The target is a tRNA-modifying enzyme from Bacteroidota, possibly a single domain of it.

Target sequence: MSGPKGFKRSTPPLLCWEFCAKAFHDLPECDEYDQSTIVKNLKIGGFTKQSFIDWKGRTCAVVFTKGCNFRCSYCHNPSLVLKNQIKKMPDIDPDEILDYLKSRKDWLDGVVVTGGEPTLHIGLPEFLCKIKSLGLAVKLDTNGSNPCLLKELIAHELVDYVAMDIKTCLKKEAYNEITNCSDQNLIEKIQQSLEVLRSSGIDYQLRTTALPGHHTEAVMNELKQQFGGEHYVVQKFREGDVLGKYED

Starting nanobody, numbered sequentially along the chain: EVQLVESGGGVVQPGGSLRLSCAASGFTFSEAFMYWYRQAAGIERELIARIRPDGRTGYVDSVKGRFTISRDNSENTMYLQMNSLRAEDTGLYYCAKPKSASNGEEPKYIWGQGTLVTVSS

The predicted pose of the binder on its target:
């Protein structure tokens, strides 16, 4: 009886190209992609060349994608989310990032992909595949709003660790208040993403940023009751340059 | 303050051995990644070995099989055992503690003073 966990360090280079071609051509749930332009549509707004704090126990680079489907007032990356600020921020060529990663692949353990919301980018799977072909592990930060893509990334071993935000209790009104997201199916999508993580064997963390005024003791108790028995952390809110200080 | 002090350098003949030490203080050594660099005259510093908090190691190809990096967390000390030394191994050897980079910036390090290794007949 074999039950391997989903976490793997790397994919050999030959398997990576086969992986990419098969992963997107044969996936009917994600067949709305225009695969001829996928990598060219990846918008990257930031790149940290070396971090010891973004992935515990690992030396990693950090990639910050542009754009988010949420407008959380406490978002610490307004320049990656707000249209006025996104226009002013230069794009970073993904090929330049890949060249840097190649030159450092023997000294980096992995890459953290975060930002706004990485799963908005059709080019994300091909980019991750290229990272994996260098022998680097991938940690994905996500808000969990794209369970279809998350499932396919995990199934094709394009990610090794997932940090998924649980913004607040899984209730439509509470989530809308925090995220300013009008997707009527958002809670169902978050629940689907949770099921993907729980059933896959991948290493993951669920995390909530506790905001004064929003995350009351009752809300935090409900969150701890639902998630306290699994890989769940509460993050302290930090004052600073947040999205809620700006007009979109 | 973070301090790194190298020792153990000296003059050896080709084929000889040396053991370098790096005494560390001012941080939680057992949780840190630690690096050895070397610098030959007129050349930029070269990363040659690293050791993770869990003890796993990495080496540049030119030293694999000849050099062994190790750590003793109880003594806050990192070592570099250098065997089968060659003339091209001559240089100043630095212990380094890496730091996280800010967005867009090059990686930075805290360096020791260096210890000189000379391989000559």
């Amino acid at each position: 009886m074999s039950g391997p966990k989903g976490f793997k360090r790397s994919t050999p280079p030959l398997l990576c190209w086969e992986f990419c071609a098969k992963a997107f051509h044969d996936l009917p749930e994600c067949d709305e992609y225009d695969q001829s332009t996928i990598v060219k549509n990846l918008k990257i707004g930031g790149f940290t060349k070396q971090s010891f704090i973004d992935w515990k126990g690992r030396t990693c680079a950090v990639v910050f994608t542009k754009g988010c489907n949420f407008r959380c007032s406490y978002c610490h990356n307004p320049s990656l989310v707000l249209k006025n600020q996104i226009k002013k921020m230069p794009d970073i060529d993904p090929d330049e990032i890949l060249d840097y990663l190649k030159s450092r692949k023997d000294w980096l353990d992995g890459v953290v992909v975060t930002g706004g919301e990485p799963t908005l980018h059709i080019g994300l799977p091909e980019f991750l595949c290229k990272i994996k072909s260098l022998g680097l592990a991938v940690k994905l930060d996500t808000n969990g709003s794209n369970p279809c893509l998350l499932k396919e990334l995990i199934a094709h071993e394009l990610v090794d660790y997932v940090a998924m935000d649980i913004k607040t209790c899984l209730k439509k009104e509470a989530y809308n208040e925090i995220t300013n997201c009008s997707d009527q199916n958002l809670i169902e999508k978050i629940q689907q993403s949770l099921e993907v993580l729980r059933s896959s064997g991948i290493d993951y963390q669920l995390r909530t940023t506790a905001l004064p005024g929003h995350h009351t003791e009752a809300v935090m108790n409900e969150l701890k009751q639902q998630f306290g028995g699994e890989h769940y952390v509460v993050q302290k809110f930090r004052e600073g340059d947040v999205l809620g200080k700006y007009e979109d | 303050e973070v301090q790194l002090v190298e020792s153990g350098g000296g003059v050896v003949q080709p084929g000889g051995s040396l053991r370098l030490s790096c005494a560390a203080s001012g941080f939680t050594f057992s949780e840190a990644f630690m690096y050895w660099y070397r610098q030959a005259a007129g050349i930029e510093r070269e990363l040659i070995a690293r050791i993770r908090p869990d003890g796993r190691t990495g080496y540049v190809d030119s030293v694999k099989g000849r050099f062994t990096i190790s750590r003793d967390n109880s003594e806050n000390t990192m070592y570099l055992q250098m065997n089968s030394l060659r003339a091209e191994d001559t240089g100043l050897y630095y212990c380094a503690k890496p730091k996280s980079a800010s967005n867009g910036e090059e990686p930075k390090y805290i360096w020791g003073q260096g210890t000189l290794v000379t391989v000559s007949s």

Every structure and every change in binding described here is predicted by computation, not measured.

## Design 1: positions 56 and 103

The binder edits are R to F at position 56 in CDR2 and N to F at position 103 in CDR3. R56 has no consistent target contact, and N103 hydrogen-bonds to the backbone of target F47. With both edits, affinity for the target is predicted to increase greatly, and this design becomes the current lead.

F56 rests against target P4 and K5, and F103 against target G46 and F64. Binder R52 gains a hydrogen bond to the target K5 backbone and contact with target R58, while binder R50 loses its bond to the target W107 backbone. The rings probably help by burying nonpolar surface, though their contributions cannot be separated.

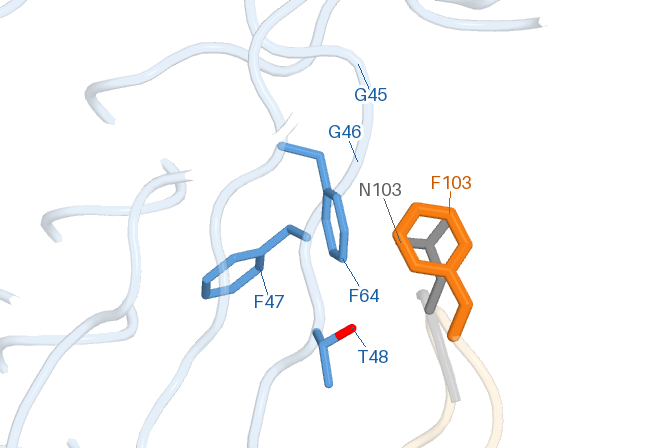
N to F at position 103 near target G46, F47 and F64, with the old side chain gray, the new one orange and target residues blue. These views use one predicted model apiece and draw its polar contacts as dashes; only those that persist from model to model count as bonds in the text.

## Design 2: position 52

The edit is R to Q at position 52 in CDR2. R52 forms a salt bridge with target D109, bonds to the target K5 backbone and lies against target R58 despite their like charges. Checked in silico, this looks like a major downgrade from the current lead.

No reliable binding pose emerges. Glutamine can hydrogen-bond but is shorter and neutral, so the missing salt bridge is a likely cause.

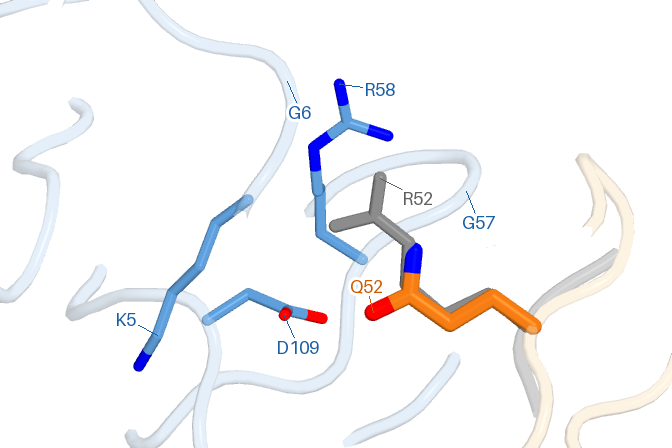
R to Q at position 52, laid onto the earlier design's pose, near target K5, R58 and D109.

## Design 3: position 50

The edit is R to W at position 50 in CDR2. R50 lies against target W107 and forms a second salt bridge to target D109. Should this edit be made, recognition of the target is expected to deteriorate sharply.

The variant cannot be placed with confidence. Tryptophan cannot pair with the charge of target D109, and its rigid ring may fit poorly where a flexible arginine sits.

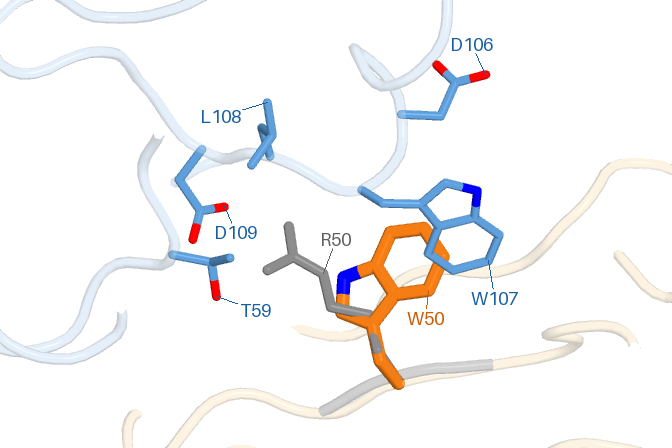
R to W at position 50, laid onto the earlier design's pose, near target W107 and D109.

## Design 4: position 54

The edit is D to H at position 54 in CDR2, where D54 forms a salt bridge with target R58. For the binder carrying it, modelled association is strongly disfavored relative to the current lead.

The binding geometry becomes uncertain. The aspartate may offset the repulsion between target R58 and binder R52, which a mostly neutral histidine could not do.

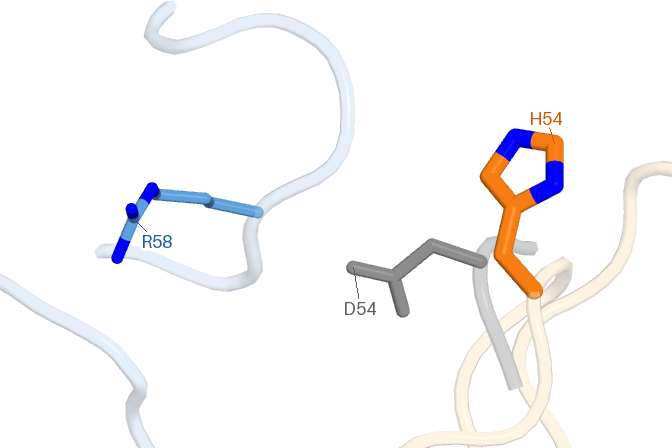
D to H at position 54 beside target R58.

## Design 5: positions 52 and 59

The edits, both in CDR2, are R to T at position 52 and Y to T at position 59. R52 engages target K5, R58 and D109, whereas Y59 only grazes target W107. In the event of both edits, predicted affinity falls steeply.

There is no dependable pose to inspect. Threonine lacks the reach and charge of R52, which could suffice to explain the result given design 2. The effect at position 59 stays unresolved.

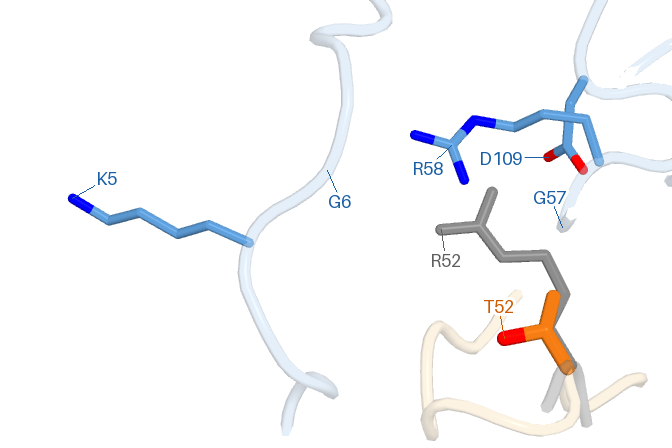
R to T at position 52 near target K5, R58 and D109.

## Design 6: positions 52 and 109

The edits are R to S at position 52 and Y to L at position 109 in CDR3. Binder R52 pairs with target D109, and binder Y109 brushes target Q50 and R104. In silico, the pair looks like a large step down from the current lead.

The complex has no convincing arrangement. Removing the arginine is again the likelier cause, although the leucine is not tested alone.

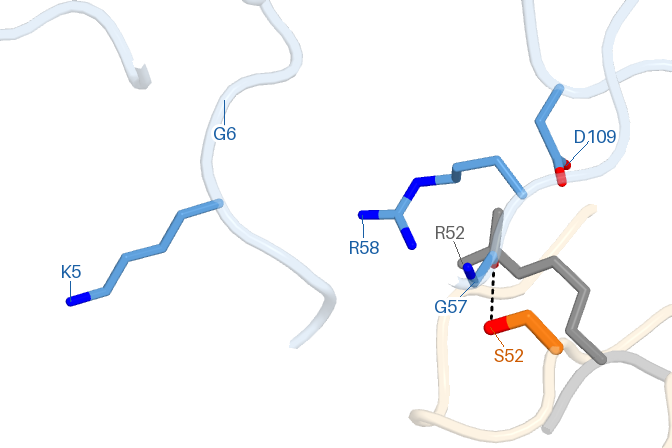
R to S at position 52 near target K5, R58 and D109.

## Design 7: positions 50 and 107

The edits are R to K at position 50 and P to A at position 107 in CDR3. R50 contacts target W107 and D109, and binder P107 sits against target Q50. Should both be made, predicted recognition becomes far poorer.

No trustworthy pose results, even with the positive charge preserved. Lysine may be unable to mimic arginine's flat guanidinium group, or losing proline may loosen CDR3, or both.

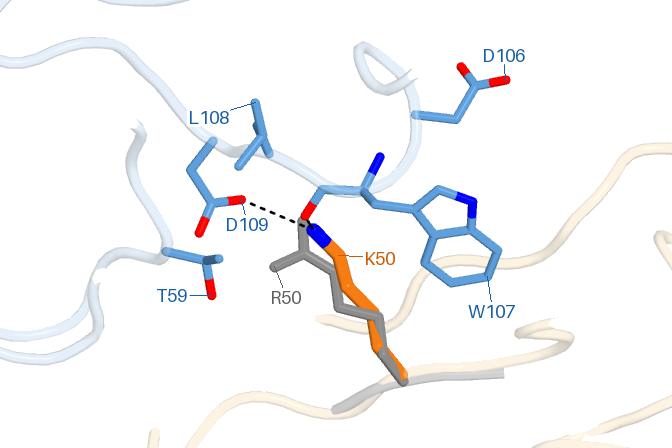
R to K at position 50 near target W107 and D109.

## Design 8: position 52

The edit is R to V at position 52, replacing the side chain that reaches target K5, R58 and D109. For the binder carrying valine, computed association is heavily disfavored relative to the current lead.

Its placement on the target is unresolved. A small nonpolar residue fares as the polar replacements do, suggesting that this site needs length and positive charge.

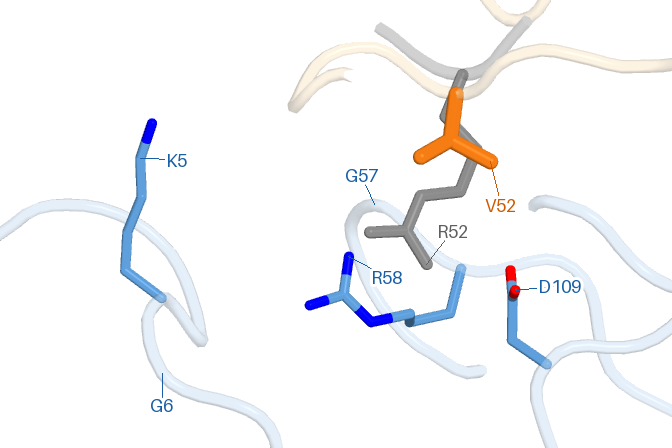
R to V at position 52 near target K5, R58 and D109.

## Design 9: positions 35 and 106

The edits are Y to E at position 35 in CDR1 and E to D at position 106 in CDR3. Y35 lightly touches target Q50, F52 and T59, while E106 lies along target K49 and forms a salt bridge with it. With these edits, affinity is predicted to decrease.

The pose shifts. E35 just reaches target F52, and binder D106 still contacts target K49 but trades the salt bridge for a hydrogen bond to its backbone. Binder R50 gives up its salt bridge to target D109, gaining contact with target F52 and hydrogen bonds to target Q50 and the W107 backbone. Binder R52 and F56 lose their hold on target K5. The lost salt bridges may outweigh the gains, but neither edit can be singled out.

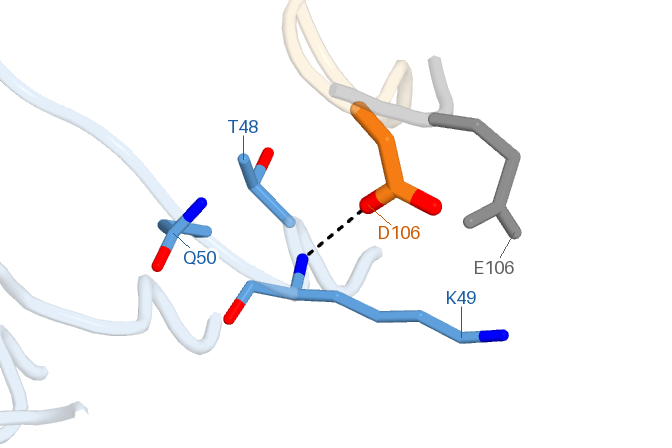
E to D at position 106 near target T48, K49 and Q50, with the old binder laid onto the new pose.

## Design 10: positions 56 and 104

The edits are F to Y at position 56 and G to W at position 104 in CDR3. F56 rests on target P4 and K5, and G104 skims target F47. Checked in silico, the combination looks like a wash, and it is not carried forward.

Y56 keeps only the target K5 contact. W104 makes a backbone-to-backbone hydrogen bond with target F47 and leans on target I92. Both positions may be tolerant, or the two effects may cancel.

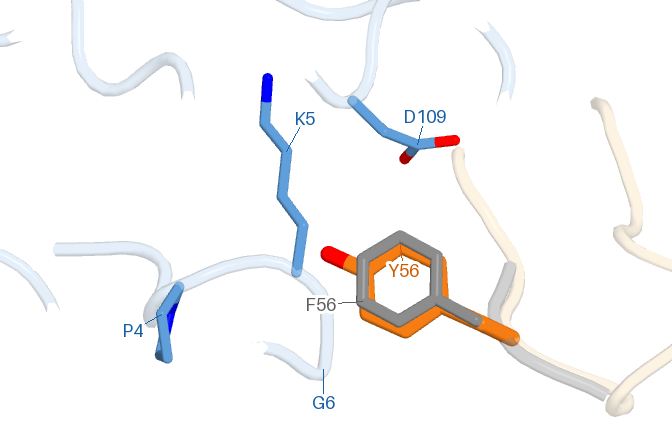
F to Y at position 56 near target P4 and K5.

## Design 11: positions 103 and 106

The edits are F to E at position 103 and E to G at position 106. F103 nestles against target G46 and F64, and E106 pairs with target K49. Should both be made, modelled recognition deteriorates severely.

The prediction offers no credible pose. One edit puts a charge against a nonpolar patch and the other removes a salt bridge, so either could be responsible.

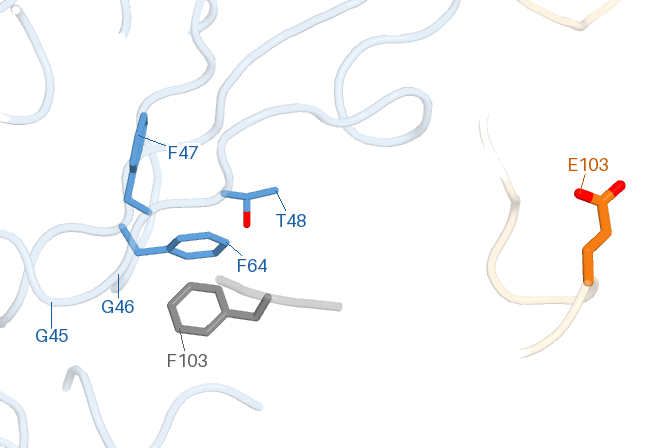
F to E at position 103, laid onto the earlier design's pose, near target G46 and F64.

## Design 12: position 104

The edit is G to L at position 104, where glycine makes marginal contact with target F47. For the binder carrying leucine, predicted association is on par with the current lead, so glycine stays.

L104 settles against target F47. The position appears to have room for a larger side chain without gaining much from it.

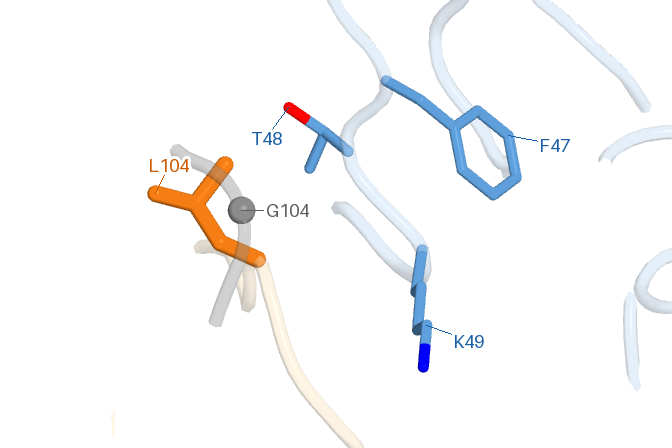
G to L at position 104 near target F47, T48 and K49.

## Design 13: position 100

The edit is S to Q at position 100 in CDR3. In the current lead, S100 makes no lasting contact with the target. In the event of this edit, affinity is expected to increase. The design becomes the current lead, carrying Q100 along with F56 and F103.

Q100 hydrogen-bonds to target S51 and the target F52 backbone, and fits against target S51 and I53. Neighboring binder A101 gains packing against target Q50. Glutamine's extra length probably brings its amide to partners that serine cannot hold steadily.

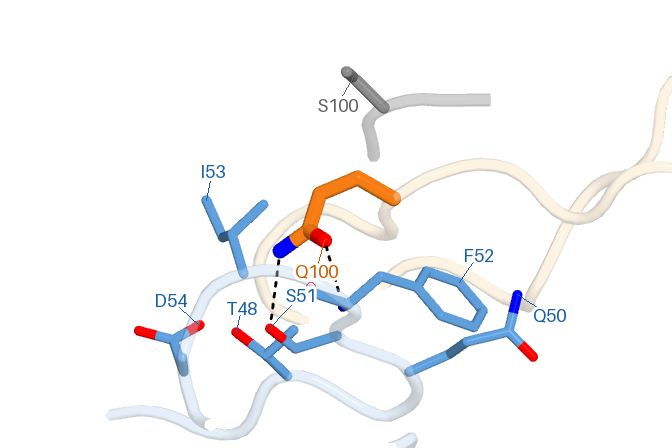
S to Q at position 100 near target S51, F52 and I53.

## Design 14: positions 50 and 59

The edits are R to G at position 50 and Y to R at position 59. R50 engages target W107 and D109, while Y59 scarcely meets target W107. Checked computationally, this looks like a severe downgrade from the current lead.

No well-defined complex is predicted. Glycine supplies neither the packing nor the charge of R50, and an arginine at position 59 apparently cannot stand in for it.

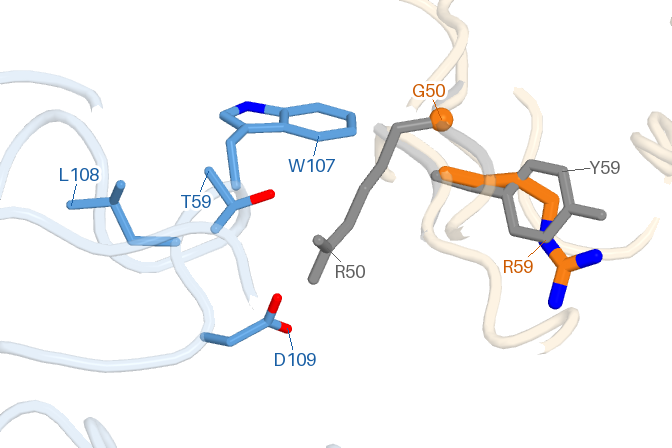
R to G at position 50 and Y to R at position 59, laid onto the earlier design's pose, near target W107 and D109.

## Design 15: position 100

The edit is Q to D at position 100, where Q100 contacts target S51, F52 and I53. Should it be made, recognition of the target is predicted to weaken.

D100 finds no stable partner. Binder A101 and P107 lose packing against target Q50 and K49 respectively, although binder Y35 gains some against target F52. Like serine, aspartate is probably too short, and its side chain cannot donate a hydrogen bond.

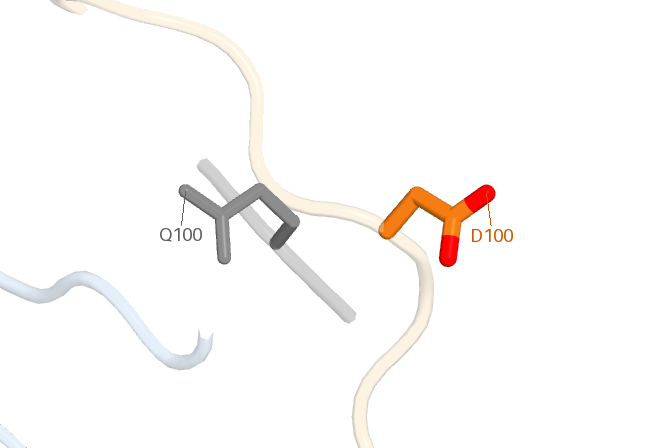
Q to D at position 100, with the old binder laid onto the new pose and no target residue near enough to draw.

## Design 16: position 101

The edit is A to P at position 101 in CDR3. A101 touches target Q50 and shares a backbone hydrogen bond with it. For the binder carrying proline, computed association is about level with the current lead, and alanine stays.

P101 keeps the packing but not the hydrogen bond, consistent with proline having no backbone NH. The backbone bond between binder G104 and target F47 also disappears. The contacts do not explain why these losses cost so little.

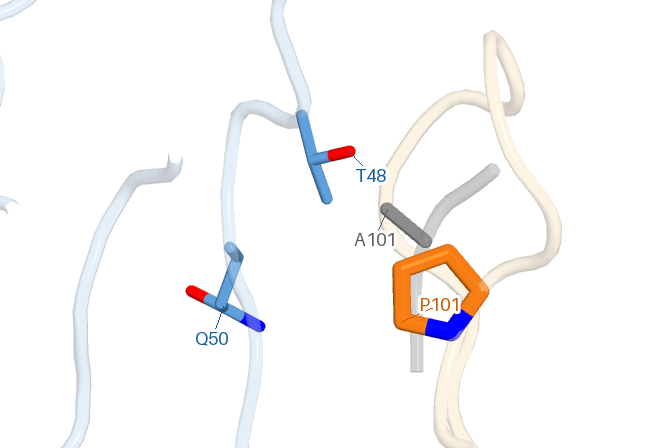
A to P at position 101 near target T48 and Q50.

## What the predictions favor

The best design overall is design 13, predicted to bind far better than the start. It carries R to F at position 56, S to Q at position 100 and N to F at position 103, and its interface is modelled with confidence.

Final sequence: EVQLVESGGGVVQPGGSLRLSCAASGFTFSEAFMYWYRQAAGIERELIARIRPDGFTGYVDSVKGRFTISRDNSENTMYLQMNSLRAEDTGLYYCAKPKQASFGEEPKYIWGQGTLVTVSS

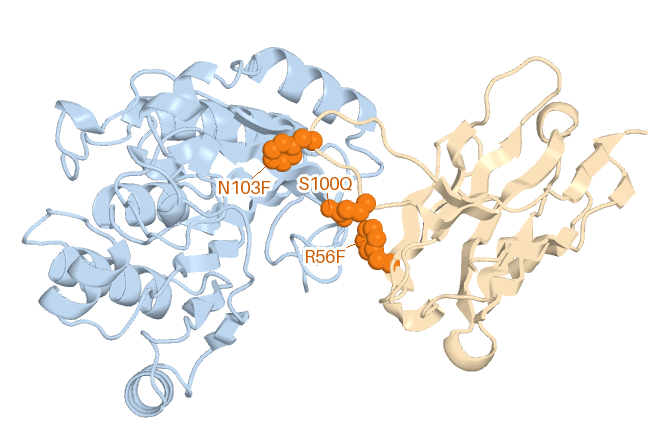
The whole final complex, with the target pale blue, the binder pale orange and the side chains that differ from the start as orange spheres.

In CDR2, the predictions favor arginines at positions 50 and 52, both paired with target D109, and an aspartate at 54 facing target R58. Nonpolar contacts accompany this charged network: binder F33 and P98 meet target F52, and framework L47 and V60 meet target W107.

In CDR3, they favor the long, neutral amide of glutamine at 100, reaching target S51 to I53. Phenylalanines at 103 and at CDR2 position 56, against target F64 and K5 respectively, are favored as a pair. Glutamate at 106 appears to suit target K49, though it too is tested only in combination. Proline at 101 and leucine at 104 are tolerated without clear gain.

The predictions argue against a short side chain at 100 and against removing the ring at 103 together with the acid at 106. Above all, they favor leaving R50, R52 and D54 intact, since every design that replaces one of them is predicted to bind far worse.